User: The target is a plasmid stabilization protein from unclassified Candidatus Omnitrophota.

Target sequence: MIQFLYKAKFKKLFLELSDQEKELVILADEEIRDYYVTGKASYGLRIKRLYSDKVEGEVFEARVSSSLRILWTKQKNEIIFALLGTHNDLQRFLKNL

Starting nanobody, numbered sequentially along the chain: QVQLVESGGGLAQAGGSLRLSCAASGRTSDTKVMAWFRQPPGKEREFVAAGLFSIGITYYADSVKGRFTISRDNAKNTVYLQMNSLKPEDTAVYYCAAMRKVMSTRPEDADYWGQGTQVTVSS

Structure prediction before any mutation:
Amino acid sequence: MIQFLYKAKFKKLFLELSDQEKELVILADEEIRDYYVTGKASYGLRIKRLYSDKVEGEVFEARVSSSLRILWTKQKNEIIFALLGTHNDLQRFLKNL
Amino acid sequence: QVQLVESGGGLAQAGGSLRLSCAASGRTSDTKVMAWFRQPPGKEREFVAAGLFSIGITYYADSVKGRFTISRDNAKNTVYLQMNSLKPEDTAVYYCAAMRKVMSTRPEDADYWGQGTQVTVSS
Repeated sequence: MIQFLYKAKFKKLFLELSDQEKELVILADEEIRDYYVTGKASYGLRIKRLYSDKVEGEVFEARVSSSLRILWTKQKNEIIFALLGTHNDLQRFLKNL
Repeated sequence: QVQLVESGGGLAQAGGSLRLSCAASGRTSDTKVMAWFRQPPGKEREFVAAGLFSIGITYYADSVKGRFTISRDNAKNTVYLQMNSLKPEDTAVYYCAAMRKVMSTRPEDADYWGQGTQVTVSS
């Protein structure tokens, strides 16, 4: 029913992370996927909707660590993990769409 | 408790192909990485390939990159190692492993092991 997809850029950014950051991303990703199954998210994720005129559907971010965020889009039953980066990286990404 | 059972080993000629299978049973939710290691005759166990399949990331030892492919059958909880362009130096006992630690290539980081399957590549 719900499909979770990962963009190539997300995978590339993931591979560039430290081992500790990789583990934190996996935990955050699992919590986000779990949220779409259960409807309940931990406070630590701090899921936040972002607005963009250039994206069909909804754009979200969640906290992975103090300096690292995960960005995904949602359209119907499709969740696409698109970016990893700092708050500023995500703002730049959305601005340059 | 995770149990891993390898199969598909055997004899191959150089340049040939084999496909190894690793059937996993038990509680696998805590071990996110499935990997293949091998132990050549008289050598220590060495990394071959691994997959973090939830995110679709795979990684390989340089010696097998481009020749071996790790994959997973989502329906059967089974991991495969497709081995193409086999060389005599690929001769080893191949072990399936399950690991919690991501991106690791160290045998010490494996949480569970299979019993191994012999692959022999003749020159």

Reply: Every structure and outcome here reflects a computed picture of the interface rather than a measurement.

User: Can the Gly56Asp variant, changed in the binder's CDR2, out-bind the starting design?

Reply: Yes, it is predicted to, and it becomes the incumbent, the design to build on. Gly56 only grazes the target's Lys11, whereas Asp56 forms a salt bridge and a backbone hydrogen bond with it. Pairing opposite charges plausibly explains the gain.

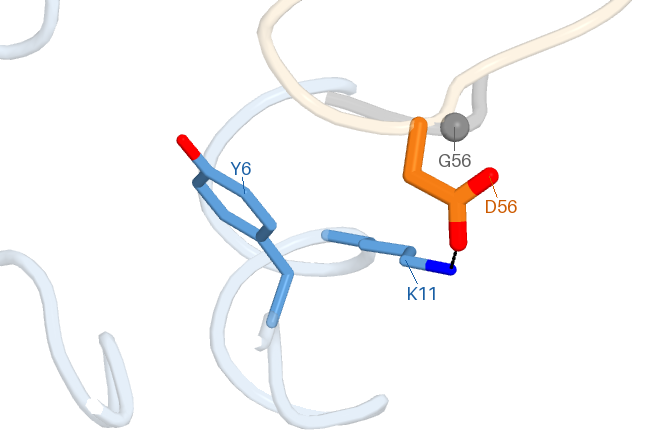
Gly56Asp, with the old residue in gray, the new in orange, and the target's Tyr6 and Lys11 in blue. Dashes in these pictures mark polar contacts in a single prediction; some don't hold up in repeat predictions, and the text doesn't count them.

User: Can you tell me whether Lys32Ala, in CDR1, damages the interface?

Reply: Yes, predicted binding suffers, so the incumbent stays. Lys32 rests against the target's Ile26 and forms a salt bridge with its Glu30. With alanine, the binder cannot be placed reliably, perhaps because both the charge and the reach are gone.

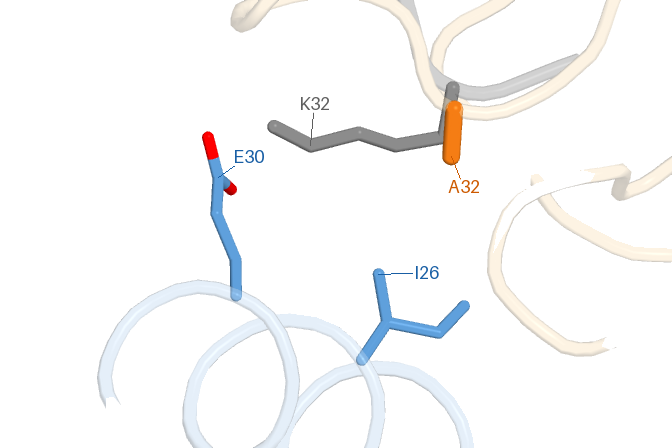
Lys32Ala, with the target's Ile26 and Glu30.

User: How do Thr31Ile and Lys32Arg, together in CDR1, change affinity?

Reply: They are expected to raise it, and both carry forward. Arg32 keeps lysine's contacts with the target's Ile26 and Glu30 and adds a salt bridge to Glu23, though the binder's Lys76 now sits near the target's similarly charged Arg33. Position 31 has no consistent contact before or after. Neither replacement can be credited alone.

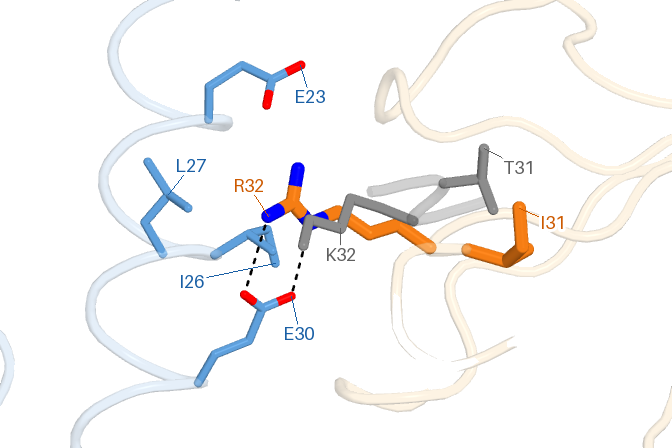
Thr31Ile and Lys32Arg, with the target's Glu23, Ile26, Leu27 and Glu30.

User: Is Val33Thr, also in CDR1, likely to harm binding?

Reply: No, it is predicted to help, and it joins the incumbent. Neither side chain steadily touches the target. The binder's Lys76 is no longer close to the target's Arg33, but Arg32 loses its bridge to target Glu23, and Val102 its contact with target Lys22. These mixed changes do not clearly explain the gain.

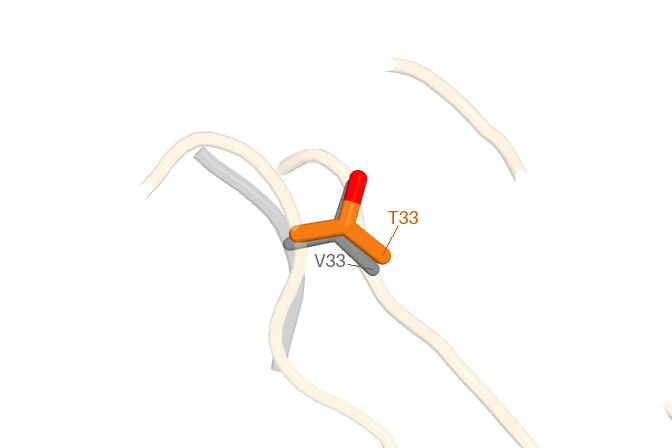
Val33Thr, with no target residue near enough to draw.

User: Is the Ser54Thr variant, in CDR2, worth pursuing?

Reply: Not for binding, which is modelled as about the same, so Ser54 stays. Serine makes backbone hydrogen bonds with the target's Tyr6 and Arg33. Threonine trades these for packing against Arg33, apparently an even exchange.

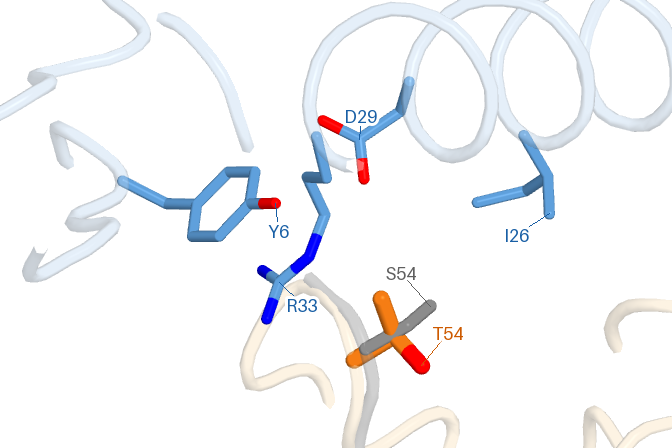
Ser54Thr, with the target's Tyr6, Ile26, Asp29 and Arg33.

User: Can the neighboring Ile55Leu variant out-bind the incumbent?

Reply: No, its predicted binding falls short. Ile55 nestles against the target's Tyr6, Phe14 and Ile26. Leucine keeps both aromatic partners but meets Asp29 instead of Ile26, and the binder's Ile57 loses target Leu15. Moving the side chain's branch seems to spoil the hydrophobic fit.

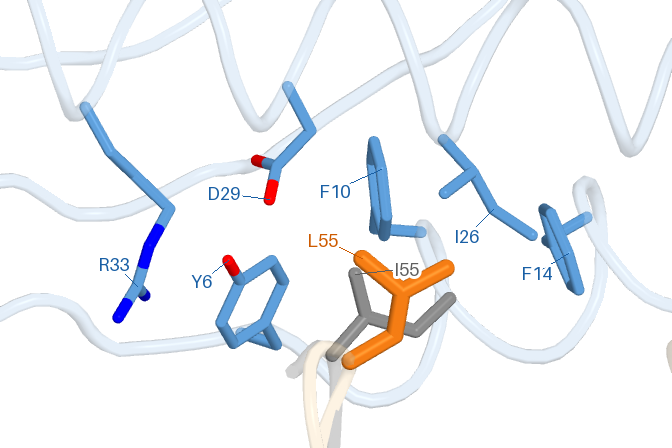
Ile55Leu, with target residues including Tyr6, Phe14, Ile26 and Asp29.

User: Can you say whether Ile55Val damages the interface?

Reply: Yes, binding is expected to suffer. Valine touches the target's Tyr6, Phe10 and Phe14 but misses Ile26, and the binder's Met103 loses target Phe14, despite some new packing elsewhere. Both replacements at 55 give up Ile26, suggesting that isoleucine's reach to it matters.

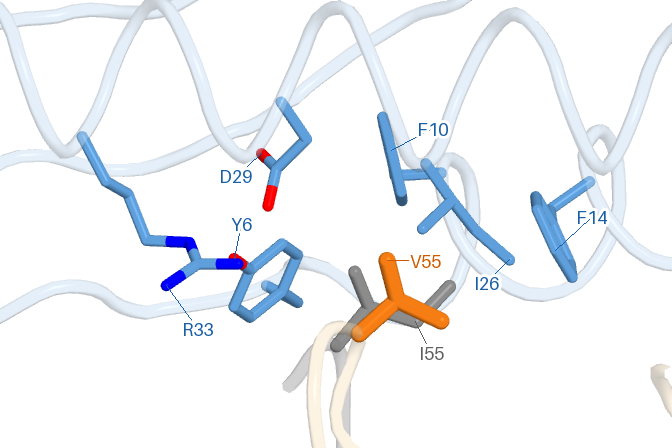
Ile55Val, with target residues including Tyr6, Phe10, Phe14 and Ile26.

User: How does Arg32Met change affinity?

Reply: It lowers predicted affinity sharply. Arginine lies against the target's Ile26 and pairs with Glu30, while methionine only brushes Ile26 and cannot form a salt bridge. The binder's Ile55 also loses Ile26. Together with the alanine result, this suggests that position 32 needs positive charge, and that length alone is insufficient.

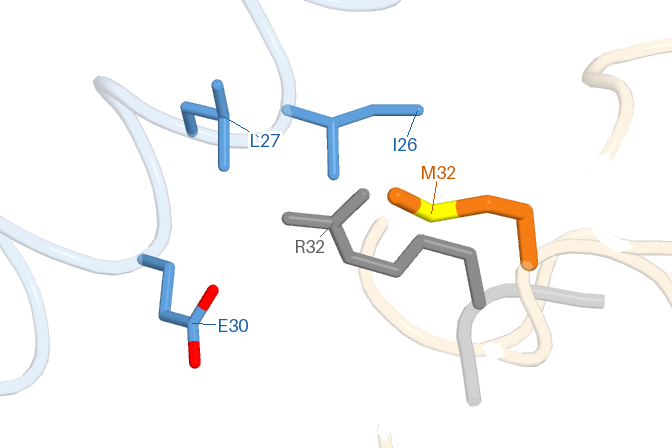
Arg32Met, with the target's Ile26, Leu27 and Glu30.

User: Is Ile57Tyr, in CDR2, likely to be harmful?

Reply: Yes, it is predicted to be very harmful. Ile57 fits against the target's Lys11, Phe14 and Leu15, whereas tyrosine meets Phe14 and Ile26 in a shifted pose. The binder's Asp56 loses its bonds to target Lys11, and Leu52 leaves target Phe14. The ring may be too bulky for the original arrangement.

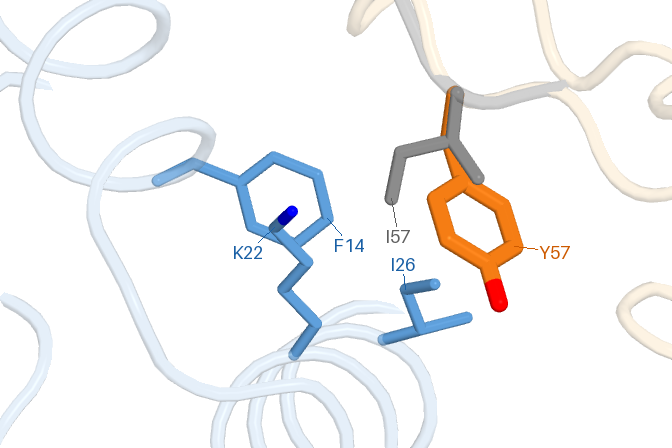
Ile57Tyr, with the old binder overlaid on the new pose beside the target's Phe14, Lys22 and Ile26.

User: Is the Arg32Lys variant worth pursuing?

Reply: Yes, it is modelled to bind better and becomes the incumbent. The restored lysine keeps the salt bridge to the target's Glu30 without arginine's packing on Ile26, so the contacts do not explain the improvement. With Ile31 and Thr33 in the binder, arginine is evidently unnecessary.

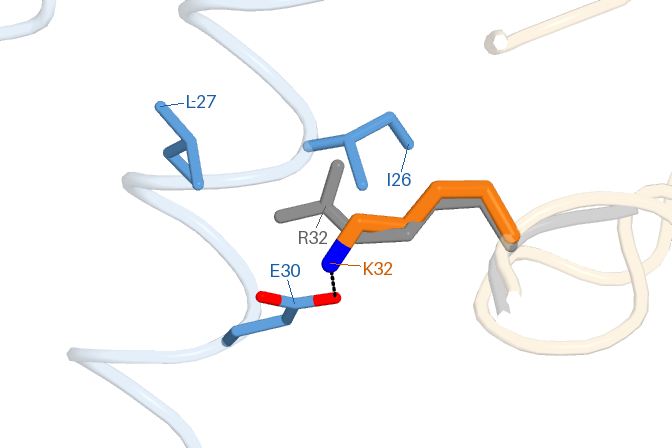
Arg32Lys, with the target's Ile26, Leu27 and Glu30.

User: Can a variant with Ser54Trp and Ile57Trp out-bind the incumbent?

Reply: No, it is predicted to fall far short. The incumbent's Ser54 bonds with target Tyr6 and Arg33, and its Ile57 touches target Lys11, Phe14 and Leu15, but this variant has no dependable placement. Two large rings may crowd the interface, though their effects cannot be separated.

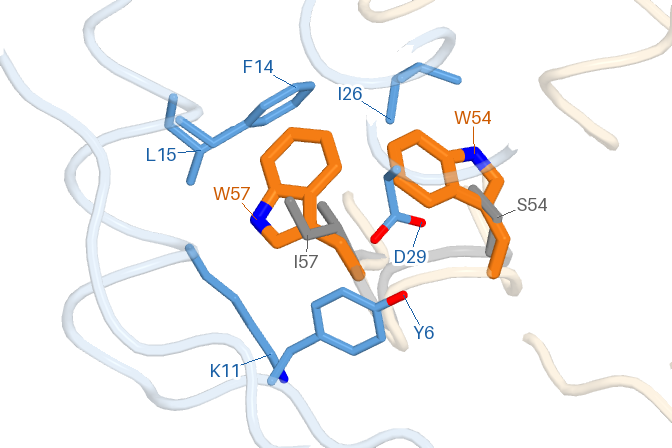
Ser54Trp and Ile57Trp, overlaid on the earlier pose, with target residues including Tyr6, Lys11, Phe14 and Leu15.

User: Could you tell me whether Leu52Arg with Ile57Val, both in CDR2, damages the interface?

Reply: Yes, computed binding suffers badly, and the binder's position becomes uncertain. Leu52 normally covers the target's Phe14 and Ile26. Arginine would bring charge to that oily patch, while valine would offer less packing surface than Ile57. Either or both could be responsible.

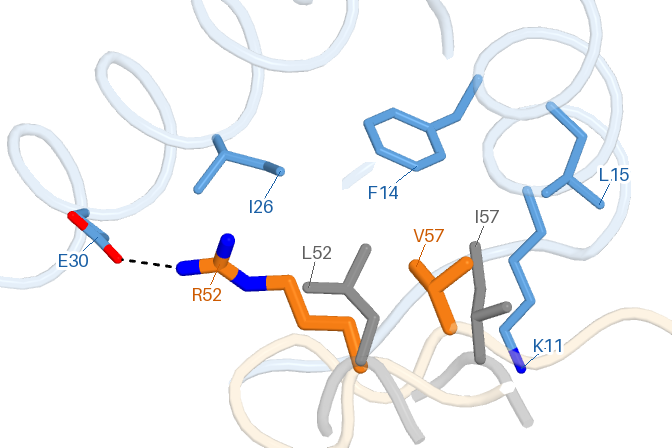
Leu52Arg and Ile57Val, with the target's Lys11, Phe14, Leu15, Ile26 and Glu30.

User: What does Asp56Glu do to affinity?

Reply: It leaves predicted affinity about unchanged, so Asp56 stays. Glutamate preserves the salt bridge and backbone hydrogen bond with the target's Lys11, while its packing moves from Lys11 to Tyr6. Negative charge seems to matter more here than exact length.

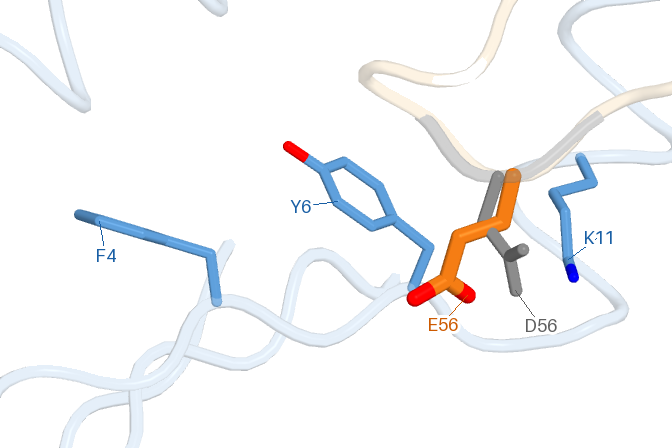
Asp56Glu, with the target's Phe4, Tyr6 and Lys11.

User: Is Ile57Tyr likely to be harmful now that the binder has Lys32?

Reply: Yes, predicted binding is again far worse. Isoleucine's packing against the target's Lys11, Phe14 and Leu15 gives way to a complex with no trustworthy arrangement. This strengthens the inference that a large aromatic side chain fits poorly here.

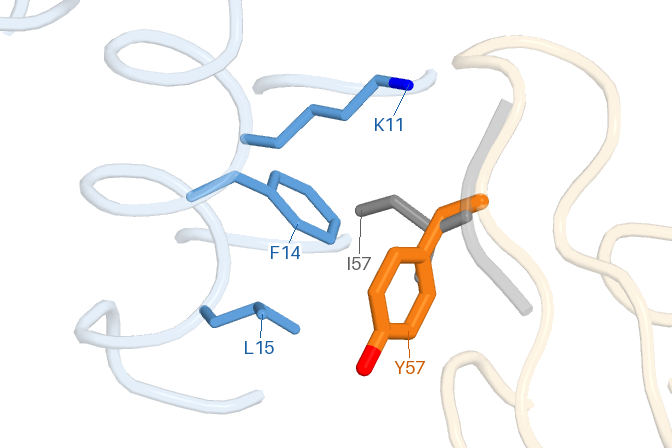
Ile57Tyr, with the target's Lys11, Phe14 and Leu15.

User: Is the Ser54Val variant worth pursuing?

Reply: No, it is expected to bind worse. Valine keeps the backbone hydrogen bond to the target's Arg33 and leans against it, but loses the bond to Tyr6. Threonine loses that bond too without a penalty, so the difference may lie in the hydroxyl that valine lacks.

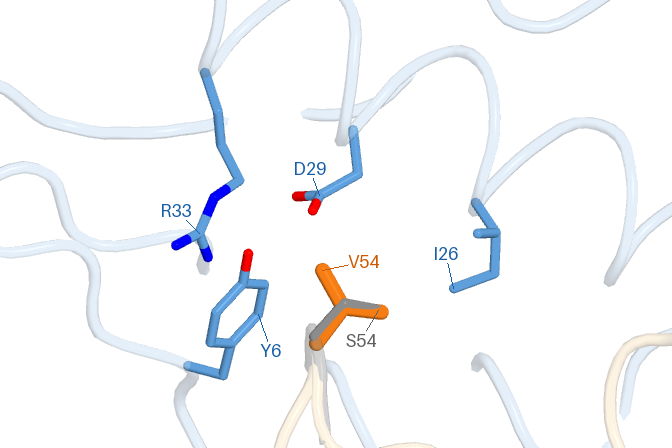
Ser54Val, with the target's Tyr6, Ile26, Asp29 and Arg33.

User: Can the variant combining Leu52Ile and Asp56Tyr out-bind the incumbent?

Reply: No, its modelled binding falls far short, with no reliable pose. Tyrosine cannot reproduce Asp56's salt bridge to the target's Lys11, and isoleucine may fit the target's Phe14 and Ile26 differently from Leu52. Neither replacement can be blamed alone.

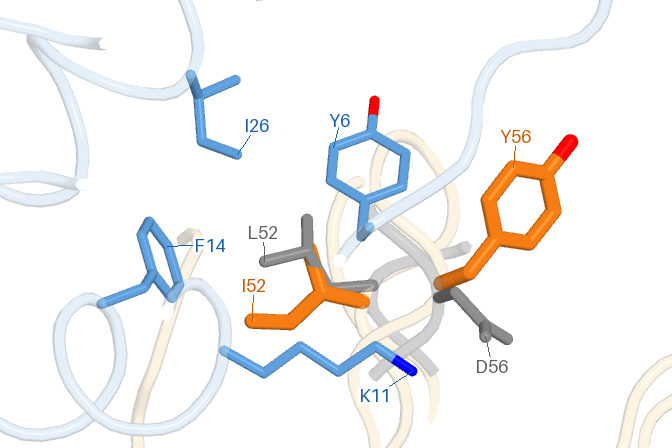
Leu52Ile and Asp56Tyr, with the target's Tyr6, Lys11, Phe14 and Ile26.

User: Can you tell me whether Glu108Arg, in CDR3, damages the interface?

Reply: No, predicted binding holds, and without a gain the incumbent stays. Neither residue makes lasting contact with the target, which probably explains why reversing the charge is tolerated.

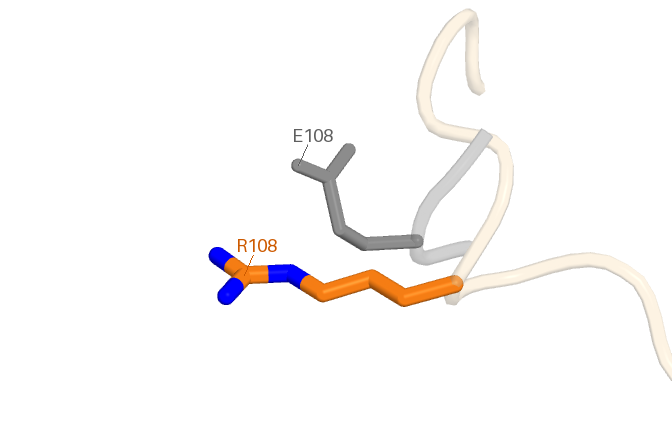
Glu108Arg, with no target residue near enough to draw.

User: How does Ser54Tyr change affinity?

Reply: It is predicted to lower it greatly. Tyrosine retains the backbone hydrogen bonds to the target's Tyr6 and Arg33 and adds packing against Ile26, Glu30 and Arg33, so the contacts do not account for the loss. One possibility is that the ring crowds charged target residues or shields them from water.

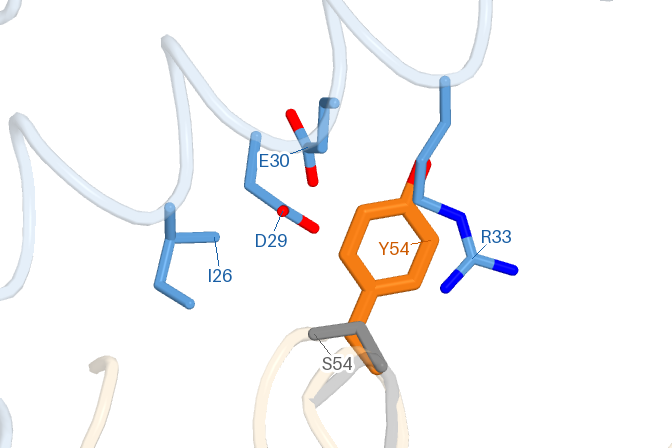
Ser54Tyr, with the target's Ile26, Asp29, Glu30 and Arg33.

User: Is combining Leu52Ala in CDR2 with Val102Ile in CDR3 likely to be harmful?

Reply: Yes, expected binding is far worse, and the binder sits differently. Ala52 loses leucine's contacts with the target's Phe14 and Ile26. Val102 touches target Glu23 and Ile26, with a backbone hydrogen bond to Glu23, whereas Ile102 meets Arg33 instead. Losing a hydrophobic anchor may contribute, but neither replacement is tested alone.

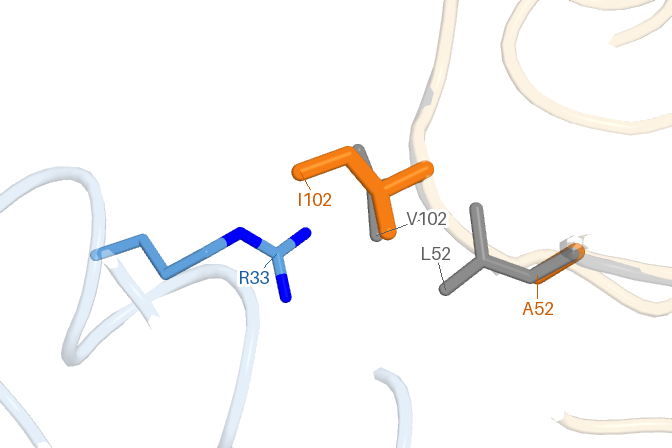
Leu52Ala and Val102Ile, with the old binder overlaid on the new pose beside the target's Arg33.

User: Which design is best overall?

Reply: The incumbent carrying Thr31Ile, Val33Thr and Gly56Asp, with the original Lys32 restored. It is predicted to bind far better than the start, with a confidently modelled interface.

Final sequence: QVQLVESGGGLAQAGGSLRLSCAASGRTSDIKTMAWFRQPPGKEREFVAAGLFSIDITYYADSVKGRFTISRDNAKNTVYLQMNSLKPEDTAVYYCAAMRKVMSTRPEDADYWGQGTQVTVSS

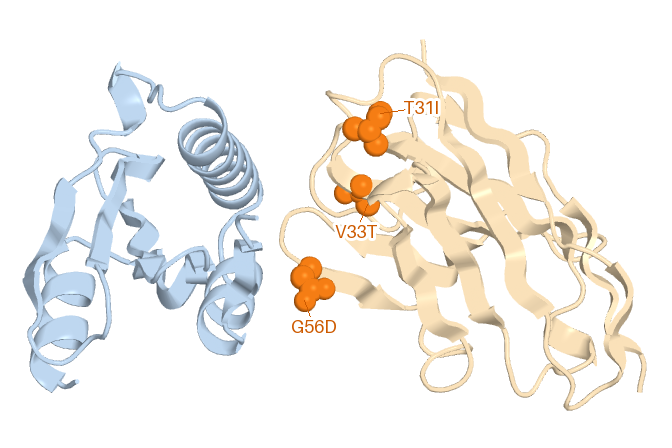
The final complex, with the target in pale blue, the binder in pale orange, and side chains differing from the start as orange spheres.

User: What does this target want from a binder?

Reply: The predictions favor aliphatic side chains over the target's Tyr6, Phe14, Leu15 and Ile26, supplied by the binder's Leu52, Ile55 and Ile57, with Val102 and Met103 extending the contact to target Glu23 and Lys22. Around this patch, they favor a positive residue at 32, preferably lysine in the final design, facing target Glu30, and aspartate or glutamate at 56 facing target Lys11. Position 54 suits a small hydroxyl-bearing residue, serine or threonine. Away from direct contact, the binder's Thr33 helps for unclear reasons, and Ile31's own contribution is unresolved.

The predictions disfavor removing the charge at 32, putting valine or tyrosine at 54, or placing a large ring at 57. Even leucine or valine at 55 lowers expected binding, so the hydrophobic patch appears to need a matching shape as well as matching chemistry.